# Nanobody design against a carrier domain-containing protein

Our target was a carrier domain-containing protein: MTRDEIQKAIIAIFADQFEIDNPGLEDDLREVHEFDSIDAIELLREIEILLGAQLSRDEKKAAMEIRTINQIVDYVVGLDARRRSED

The starting nanobody, numbered sequentially like the target, was: QVQLVESGGGLVQPGGSLRLSCAASGFTIGDYDMTWVRQAPGKGPEWIAVIWDDGSIIRTDSTKGRFTISRDNAKNTLYLQMTSLKPEDTALYYCAKVRAVRGGKSYRGPGTQVTVSS

Structure prediction before any mutation:
Amino acid sequence: MTRDEIQKAIIAIFADQFEIDNPGLEDDLREVHEFDSIDAIELLREIEILLGAQLSRDEKKAAMEIRTINQIVDYVVGLDARRRSED
Amino acid sequence: QVQLVESGGGLVQPGGSLRLSCAASGFTIGDYDMTWVRQAPGKGPEWIAVIWDDGSIIRTDSTKGRFTISRDNAKNTLYLQMTSLKPEDTALYYCAKVRAVRGGKSYRGPGTQVTVSS
Repeated sequence: MTRDEIQKAIIAIFADQFEIDNPGLEDDLREVHEFDSIDAIELLREIEILLGAQLSRDEKKAAMEIRTINQIVDYVVGLDARRRSED
Repeated sequence: QVQLVESGGGLVQPGGSLRLSCAASGFTIGDYDMTWVRQAPGKGPEWIAVIWDDGSIIRTDSTKGRFTISRDNAKNTLYLQMTSLKPEDTALYYCAKVRAVRGGKSYRGPGTQVTVSS
């Protein structure tokens, strides 16, 4: 997937699953949208669905400290690139 | 009806230990991702540890390995073992059930207060 495709997918997840429409890409999700740690765990499930694969323990832990949409997109770009190289 | 009830909090001196319990009803705890979260006065919620339905665990680095999540599926209960408690650990601690399916609902308990003070 391209970065733009991943960004569109993440924004759709936020609209559909968290009822957060058109978040600013650099919004602090905790402070601006009350996006908490329970939401982050739910998002990891959505990312697994998007990529069609389970995340490792280390990958899940790295995600728990993310604060912005841009950071989520960069994180998923890295995950997708890693799987493509393992094919 | 989903219910989560935390217990085991209280006043403890620095260096002490506590074991928090989260008794679950209305669902089977081992089928869901579960987490402990704390909220100190004047601060936002801070995740402590997660146990996934497959039994895998992560925990936050901020507690430096002093806190351990576990579960007992036979008792339908989640635990947080806390050791070497410090004043900065003073917070409301609550457990949460994370939804397993899209459109489902996540639930959290009312929490149990932990106060670390001499």

Every structure and every effect on binding here came from computation, not measurement.

## Round 1

We began with valine 50 to phenylalanine in the binder's CDR2, where valine rested on target Ile41. The predicted outcome was a loss of binding. The ring also reached target Ser37 and Met64, but binder Thr35 and Ala96 lost their packing, so the extra bulk probably displaced its neighbours.

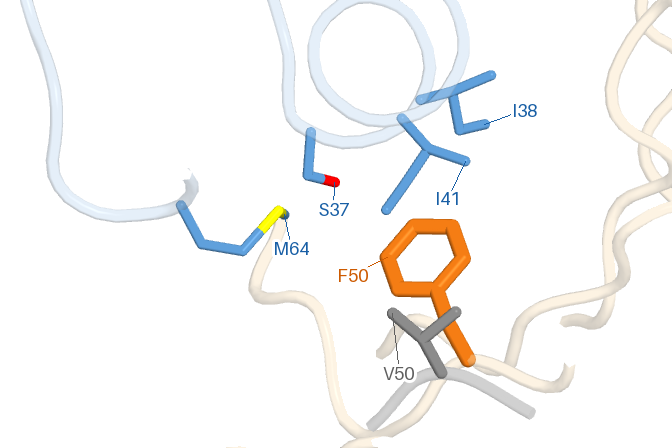
Valine 50 to phenylalanine, with the old side chain gray, the new one orange, and target Ser37, Ile38, Ile41 and Met64 blue. In every panel, a dashed line is a polar contact in that particular model; the text counts only contacts that most of the models share.

## Round 2

Next came arginine 99 to glutamine in CDR3, where arginine formed salt bridges with target Glu42 and Glu46. The variant was predicted to associate less readily than the best design so far. Glutamine only grazed Glu42, suggesting that this acidic patch preferred a long, positive side chain.

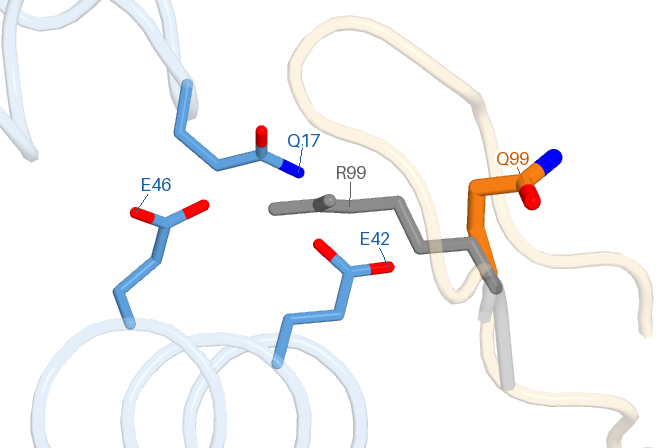
Arginine 99 to glutamine, with target Gln17, Glu42 and Glu46.

## Round 3

Aspartate 53 to glutamine changed a CDR2 residue that paired with target Arg45. The model expected binding to hold, and the substitution was not kept. Glutamine hardly reached Arg45, so this particular salt bridge apparently contributed little.

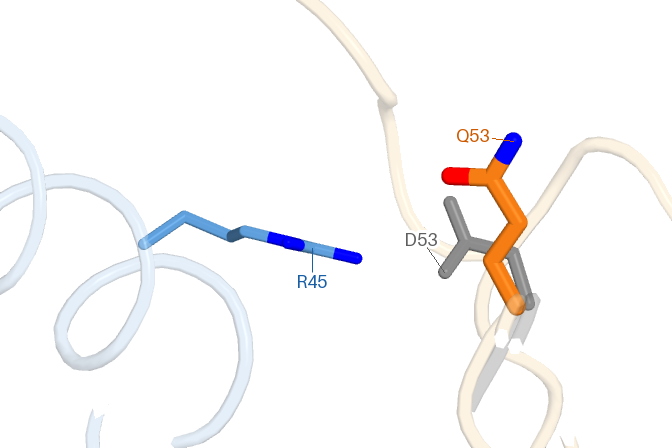
Aspartate 53 to glutamine, with target Arg45.

## Round 4

Then came isoleucine 58 to phenylalanine in CDR2, where isoleucine lay against target Arg57 and Lys61. Carrying it, the binder formed a far weaker modelled interaction than the best design so far. No reliable bound arrangement emerged; perhaps the ring was too large to fit beside those side chains.

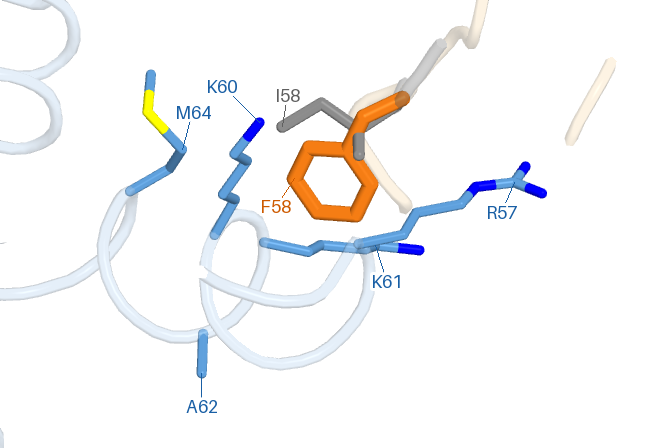
Isoleucine 58 to phenylalanine, laid onto the earlier design's pose, with target Arg57, Lys60 and Lys61.

## Round 5

Tryptophan 52 to aspartate replaced a CDR2 ring that leaned on target Lys60. The computed outcome was a large loss of binding. The model could not place the binder with confidence. An acid beside a lysine sounds attractive, but a broad surface against the lysine's hydrocarbon stem may have mattered more.

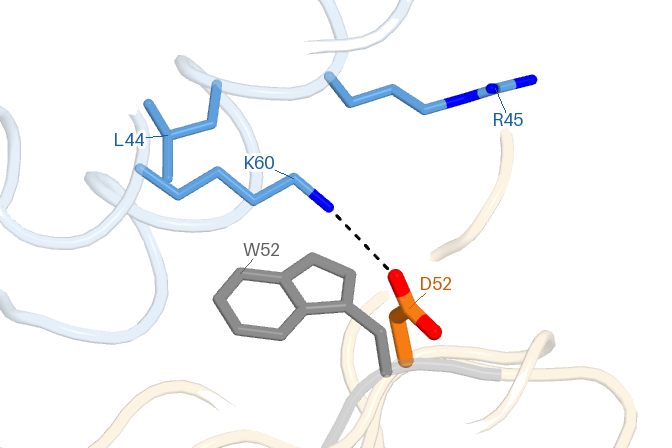
Tryptophan 52 to aspartate, with target Leu44, Arg45 and Lys60.

## Round 6

Over in CDR1, threonine 35 to isoleucine altered a residue touching target Ile41. This variant was predicted to associate more readily, and it became the best design so far. Isoleucine kept that contact and added target Ser37, while binder Asp33 settled against Ile41. Trading a hydroxyl for hydrocarbon likely suited this greasy stretch of helix.

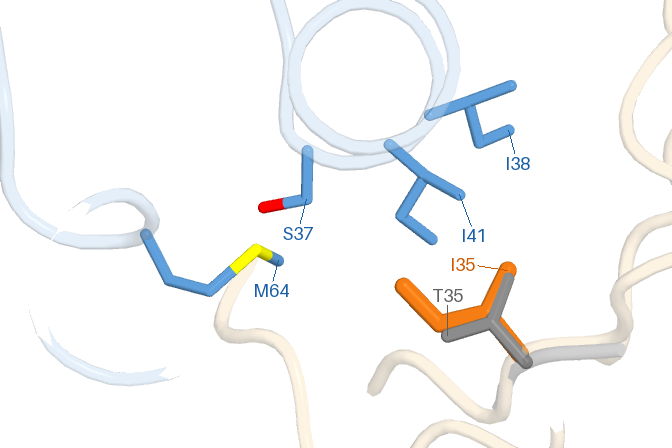
Threonine 35 to isoleucine, with target Ser37, Ile38 and Ile41.

## Round 7

Two CDR3 substitutions came together: arginine 102 to tryptophan and serine 106 to arginine. Arg102 had touched target Gln17 and paired with Glu46, while Ser106 had hydrogen-bonded to target Glu42. For the pair, the model expected binding to fall.

Trp102 kept the packing without the salt bridge, and Arg106 bridged to target Asp36, Asp39 and Glu42. New charge pairs evidently guaranteed nothing, though either substitution could have been responsible.

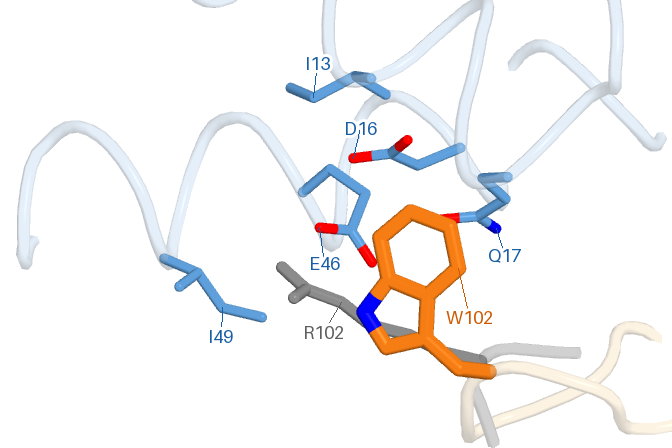
Arginine 102 to tryptophan, with target Gln17 and Glu46.

## Round 8

Isoleucine 58 to valine shortened the CDR2 side chain lying on target Arg57 and Lys61. The modelled interaction about matched that of the best design so far, and isoleucine stayed. Valine touched the same residues, so the extra carbon seemed dispensable.

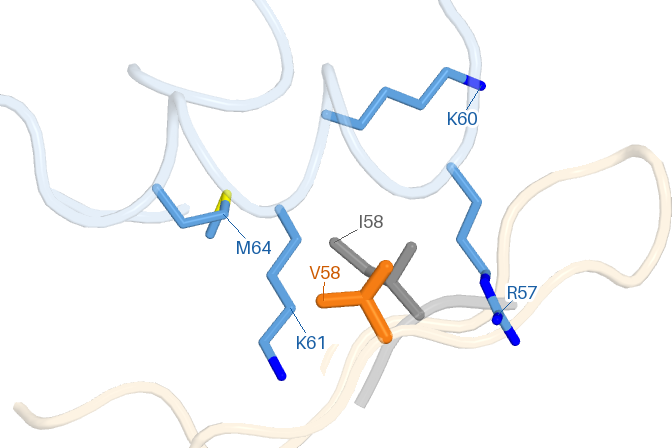
Isoleucine 58 to valine, with target Arg57 and Lys61.

## Round 9

Valine 101 to proline changed a CDR3 residue with no lasting target contact. The predicted outcome was a gain in binding, and proline was carried forward alongside Ile35. It nestled against target Arg45 and Ile49. That packing may have helped, as may proline's restriction of loop motion.

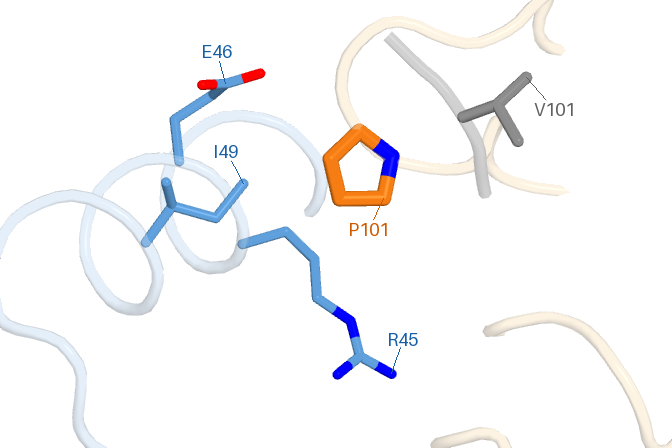
Valine 101 to proline, with the old binder laid onto the new pose beside target Arg45, Glu46 and Ile49.

## Round 10

Isoleucine 58 to tryptophan in CDR2 arrived with arginine 102 to lysine in CDR3. The isoleucine had touched target Arg57 and Lys61, and the arginine target Gln17 and Glu46. The variant was predicted to associate far less readily than the best design so far. It yielded no trustworthy pose. Crowding at position 58 would echo round 4, but the lysine's effect could not be separated.

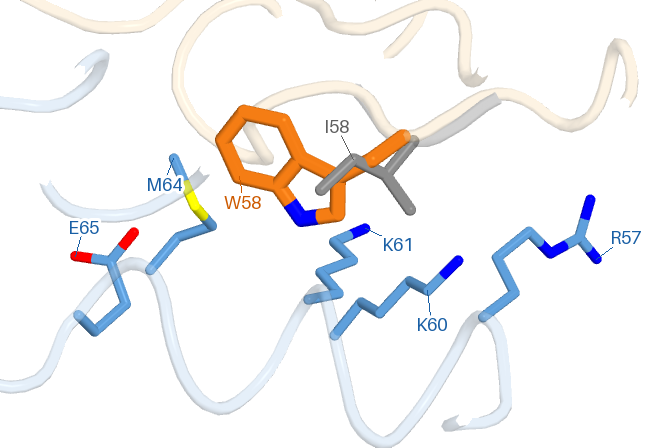
Isoleucine 58 to tryptophan, laid onto the earlier design's pose, with target Arg57, Lys61 and Met64.

## Round 11

Here, tryptophan 52 to phenylalanine in CDR2 accompanied serine 106 to tyrosine in CDR3. The tryptophan by now touched target Ile41 and Lys60, and the serine bonded to target Glu42. The model expected binding to fall.

Phe52 preserved the packing, whereas Tyr106 hydrogen-bonded to target Asp36 instead and touched Ile38. Binder Pro101 also left target Ile49. A disturbed CDR3 was one possible reason, although neither substitution was tested alone.

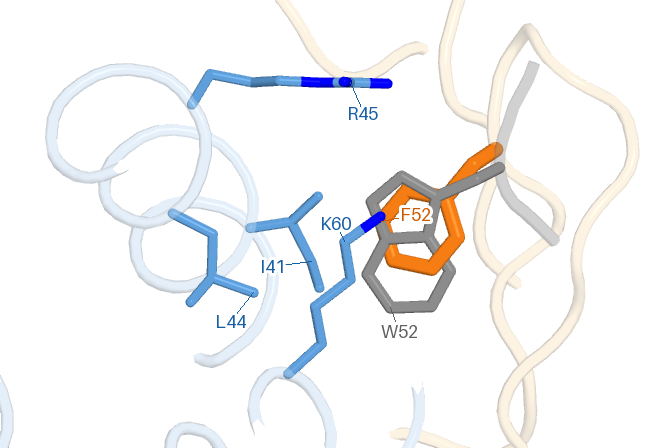
Tryptophan 52 to phenylalanine, with target Ile41 and Lys60.

## Round 12

Valine 50 to leucine lengthened the CDR2 residue resting on target Ile41. Carrying leucine, the binder formed a weaker predicted interaction than the best design so far. The Ile41 contact remained, and binder Trp52 gained target Arg45, so the contacts offered no clear explanation. As with phenylalanine, space may have been tight.

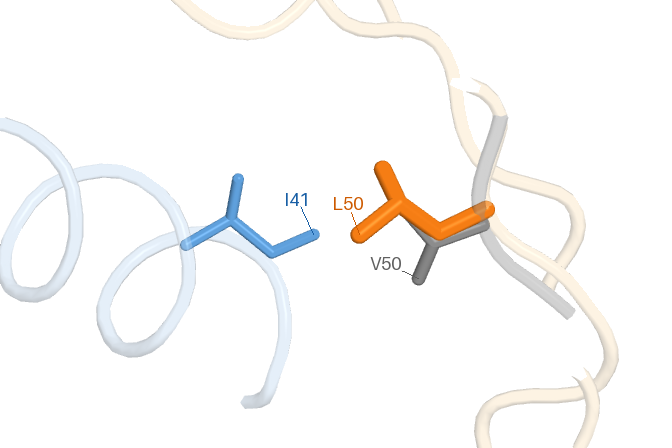
Valine 50 to leucine, with target Ile41.

## Round 13

Isoleucine 57 to threonine in CDR2 came with alanine 96 to valine in CDR3. The isoleucine had only brushed target Arg57, while the alanine sat against target Ile38. The computed outcome was a loss of binding.

Thr57 made a backbone hydrogen bond to Arg57, and Val96 still touched Ile38. However, binder Asp33 and Ile35 lost their packing on target Ile41 and Ser37, respectively. That shift might explain the loss, whichever substitution caused it.

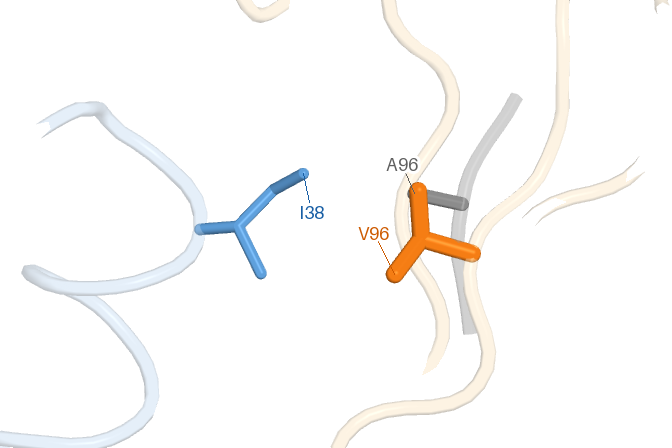
Alanine 96 to valine, with target Ile38.

## Round 14

Within CDR2, tryptophan 52 to phenylalanine was paired with serine 56 to glutamate. The tryptophan had lain on target Ile41 and Lys60, and the serine scarcely reached Lys60. The variant was predicted to associate more readily than the best design so far, and both substitutions were kept.

Phe52 retained only Lys60, while Glu56 formed a salt bridge with that lysine and leaned on target Arg57. Binder framework residue Pro45 also gained a backbone hydrogen bond to target Arg30. An acid plausibly suited this basic patch, but the credit belonged to the pair.

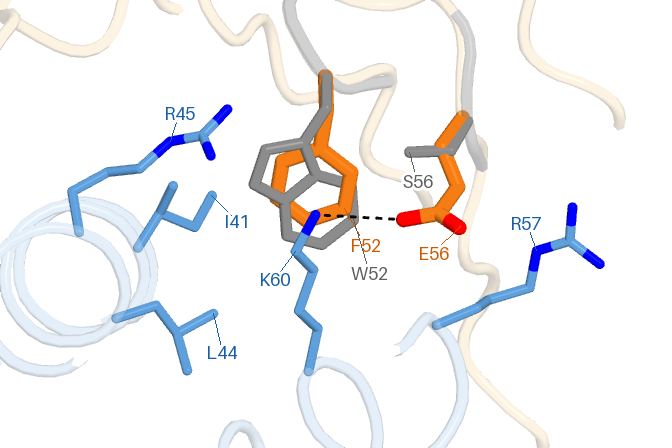
Tryptophan 52 to phenylalanine and serine 56 to glutamate, with target Ile41, Arg57 and Lys60.

## Round 15

Back in CDR3 came arginine 99 to asparagine. The arginine now paired with target Glu42 and hydrogen-bonded to the backbone of target Gln17. The model expected binding to fall. Asparagine made only glancing contact with Glu42; like glutamine, it probably lacked the necessary reach and charge.

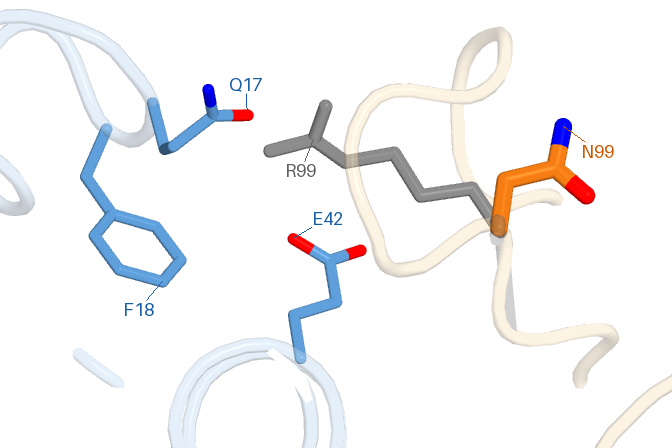
Arginine 99 to asparagine, with target Gln17, Phe18 and Glu42.

## Round 16

Isoleucine 57 to glutamate changed a CDR2 residue that now made a backbone hydrogen bond to target Arg57. The modelled interaction roughly matched that of the best design so far, so isoleucine remained. That bond survived, although the one between binder Pro45 and target Arg30 disappeared. The side chain here seemed to matter little.

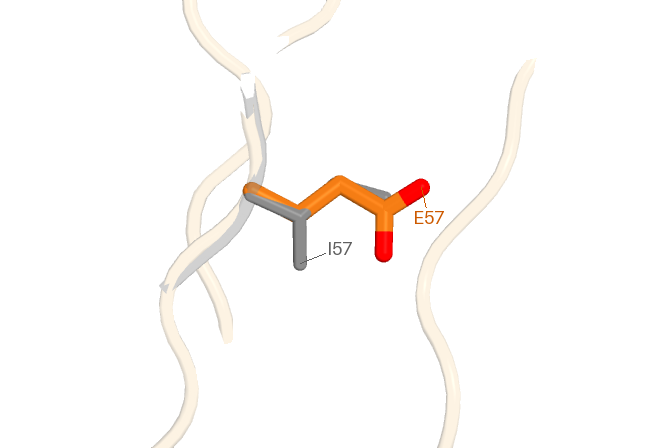
Isoleucine 57 to glutamate, with no target residue close enough to draw.

## Round 17

Phenylalanine 52 to methionine in CDR2 came with arginine 99 to serine in CDR3. The ring had touched target Lys60, and the arginine target Gln17 and Glu42. The predicted outcome was a large loss of binding.

Met52 still met Lys60, but Ser99 hardly reached Glu42, and binder Arg59 lost its backbone hydrogen bond to target Lys61. Removing Arg99 likely hurt again, though methionine may have added to the cost.

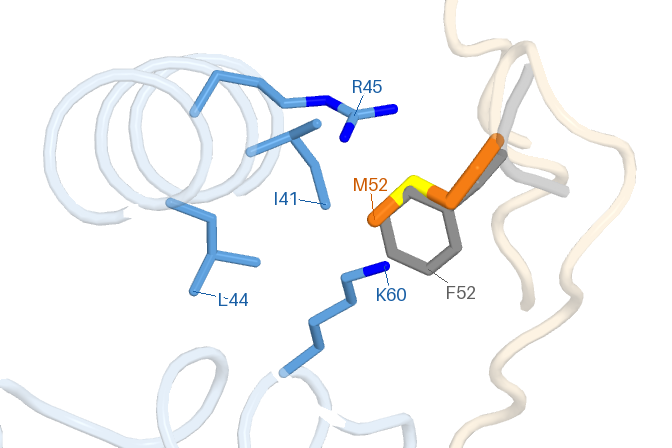
Phenylalanine 52 to methionine, with target Ile41 and Lys60.

## Round 18

Aspartate 33 to asparagine altered a CDR1 residue that touched target Ile41 and formed a salt bridge with target Arg45. The variant was predicted to associate far less readily than the best design so far. The bridge became a hydrogen bond, binder Ile35 left Ile41, and binder Trp47 lost its bond to target Glu65. Since the shape hardly changed, the charge probably anchored this region.

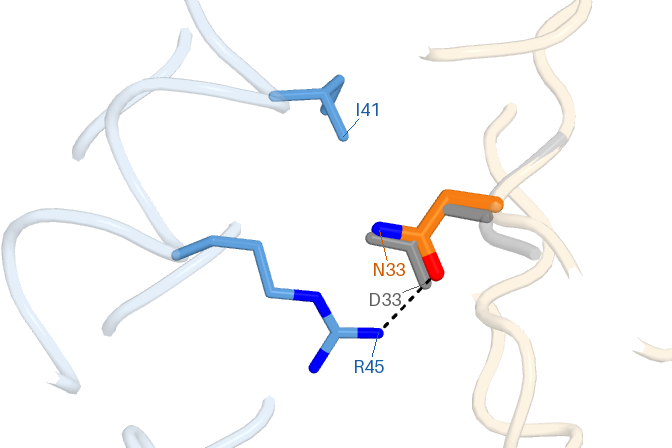
Aspartate 33 to asparagine, with target Ile41 and Arg45.

## Round 19

Valine 98 to lysine changed a CDR3 residue seated against target Ile38, Ile41 and Glu42. Carrying lysine, the binder formed a far weaker modelled interaction than the best design so far. Lysine merely skimmed Ile38 and Glu42, and backbone hydrogen bonds to target Arg30 and Lys61 vanished. Despite the nearby glutamate, this largely nonpolar spot apparently could not accommodate a long, charged side chain.

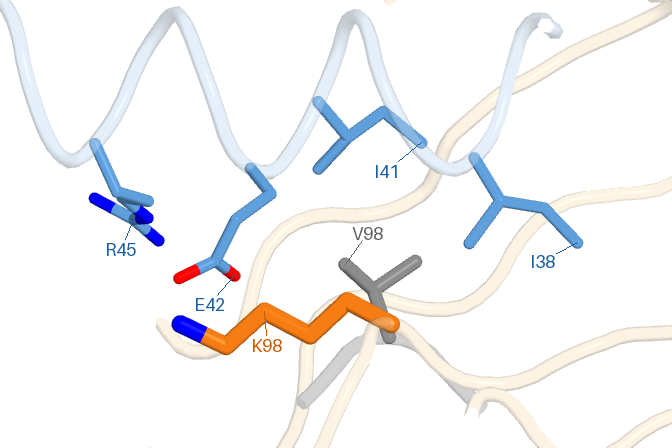
Valine 98 to lysine, with target Ile38, Ile41 and Glu42.

## What the predictions favored

The best design overall came from round 14: QVQLVESGGGLVQPGGSLRLSCAASGFTIGDYDMIWVRQAPGKGPEWIAVIFDDGEIIRTDSTKGRFTISRDNAKNTLYLQMTSLKPEDTALYYCAKVRAPRGGKSYRGPGTQVTVSS

It combined threonine 35 to isoleucine, tryptophan 52 to phenylalanine, serine 56 to glutamate and valine 101 to proline. Its predicted binding was far better than the starting design's, and its interface was modelled with confidence.

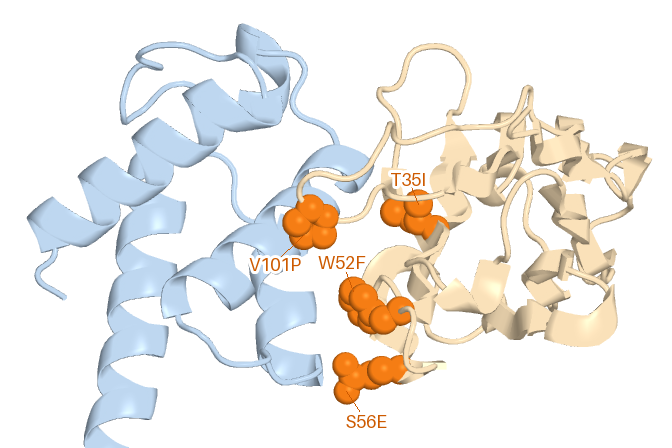
The whole final complex, with the target pale blue, the binder pale orange, and side chains that differ from the start as orange spheres.

So what did this target want? Around its Ile38 and Ile41, the predictions favored compact, nonpolar binder residues: Ile35, Val50, Ala96 and Val98. Pro101 extended the packing to target Ile49. Along the helix bearing target Arg57, Lys60 and Lys61, they favored an aromatic ring at binder position 52 and isoleucine or valine at 58.

They also favored well-placed charges, above all binder Asp33 against target Arg45 and binder Arg99 against target Glu42. Glu56, facing target Lys60, was favored together with Phe52. Binder positions 53 and 57 looked more tolerant, while Trp47, Arg59 and Asp61 made contacts but were never varied.

The predictions argued against enlarging binder position 50, putting aromatic rings at 58, placing aspartate at 52 or lysine at 98, and removing the charge at 33 or 99. Larger residues at 96 and 106 were also disfavored, though only in paired substitutions.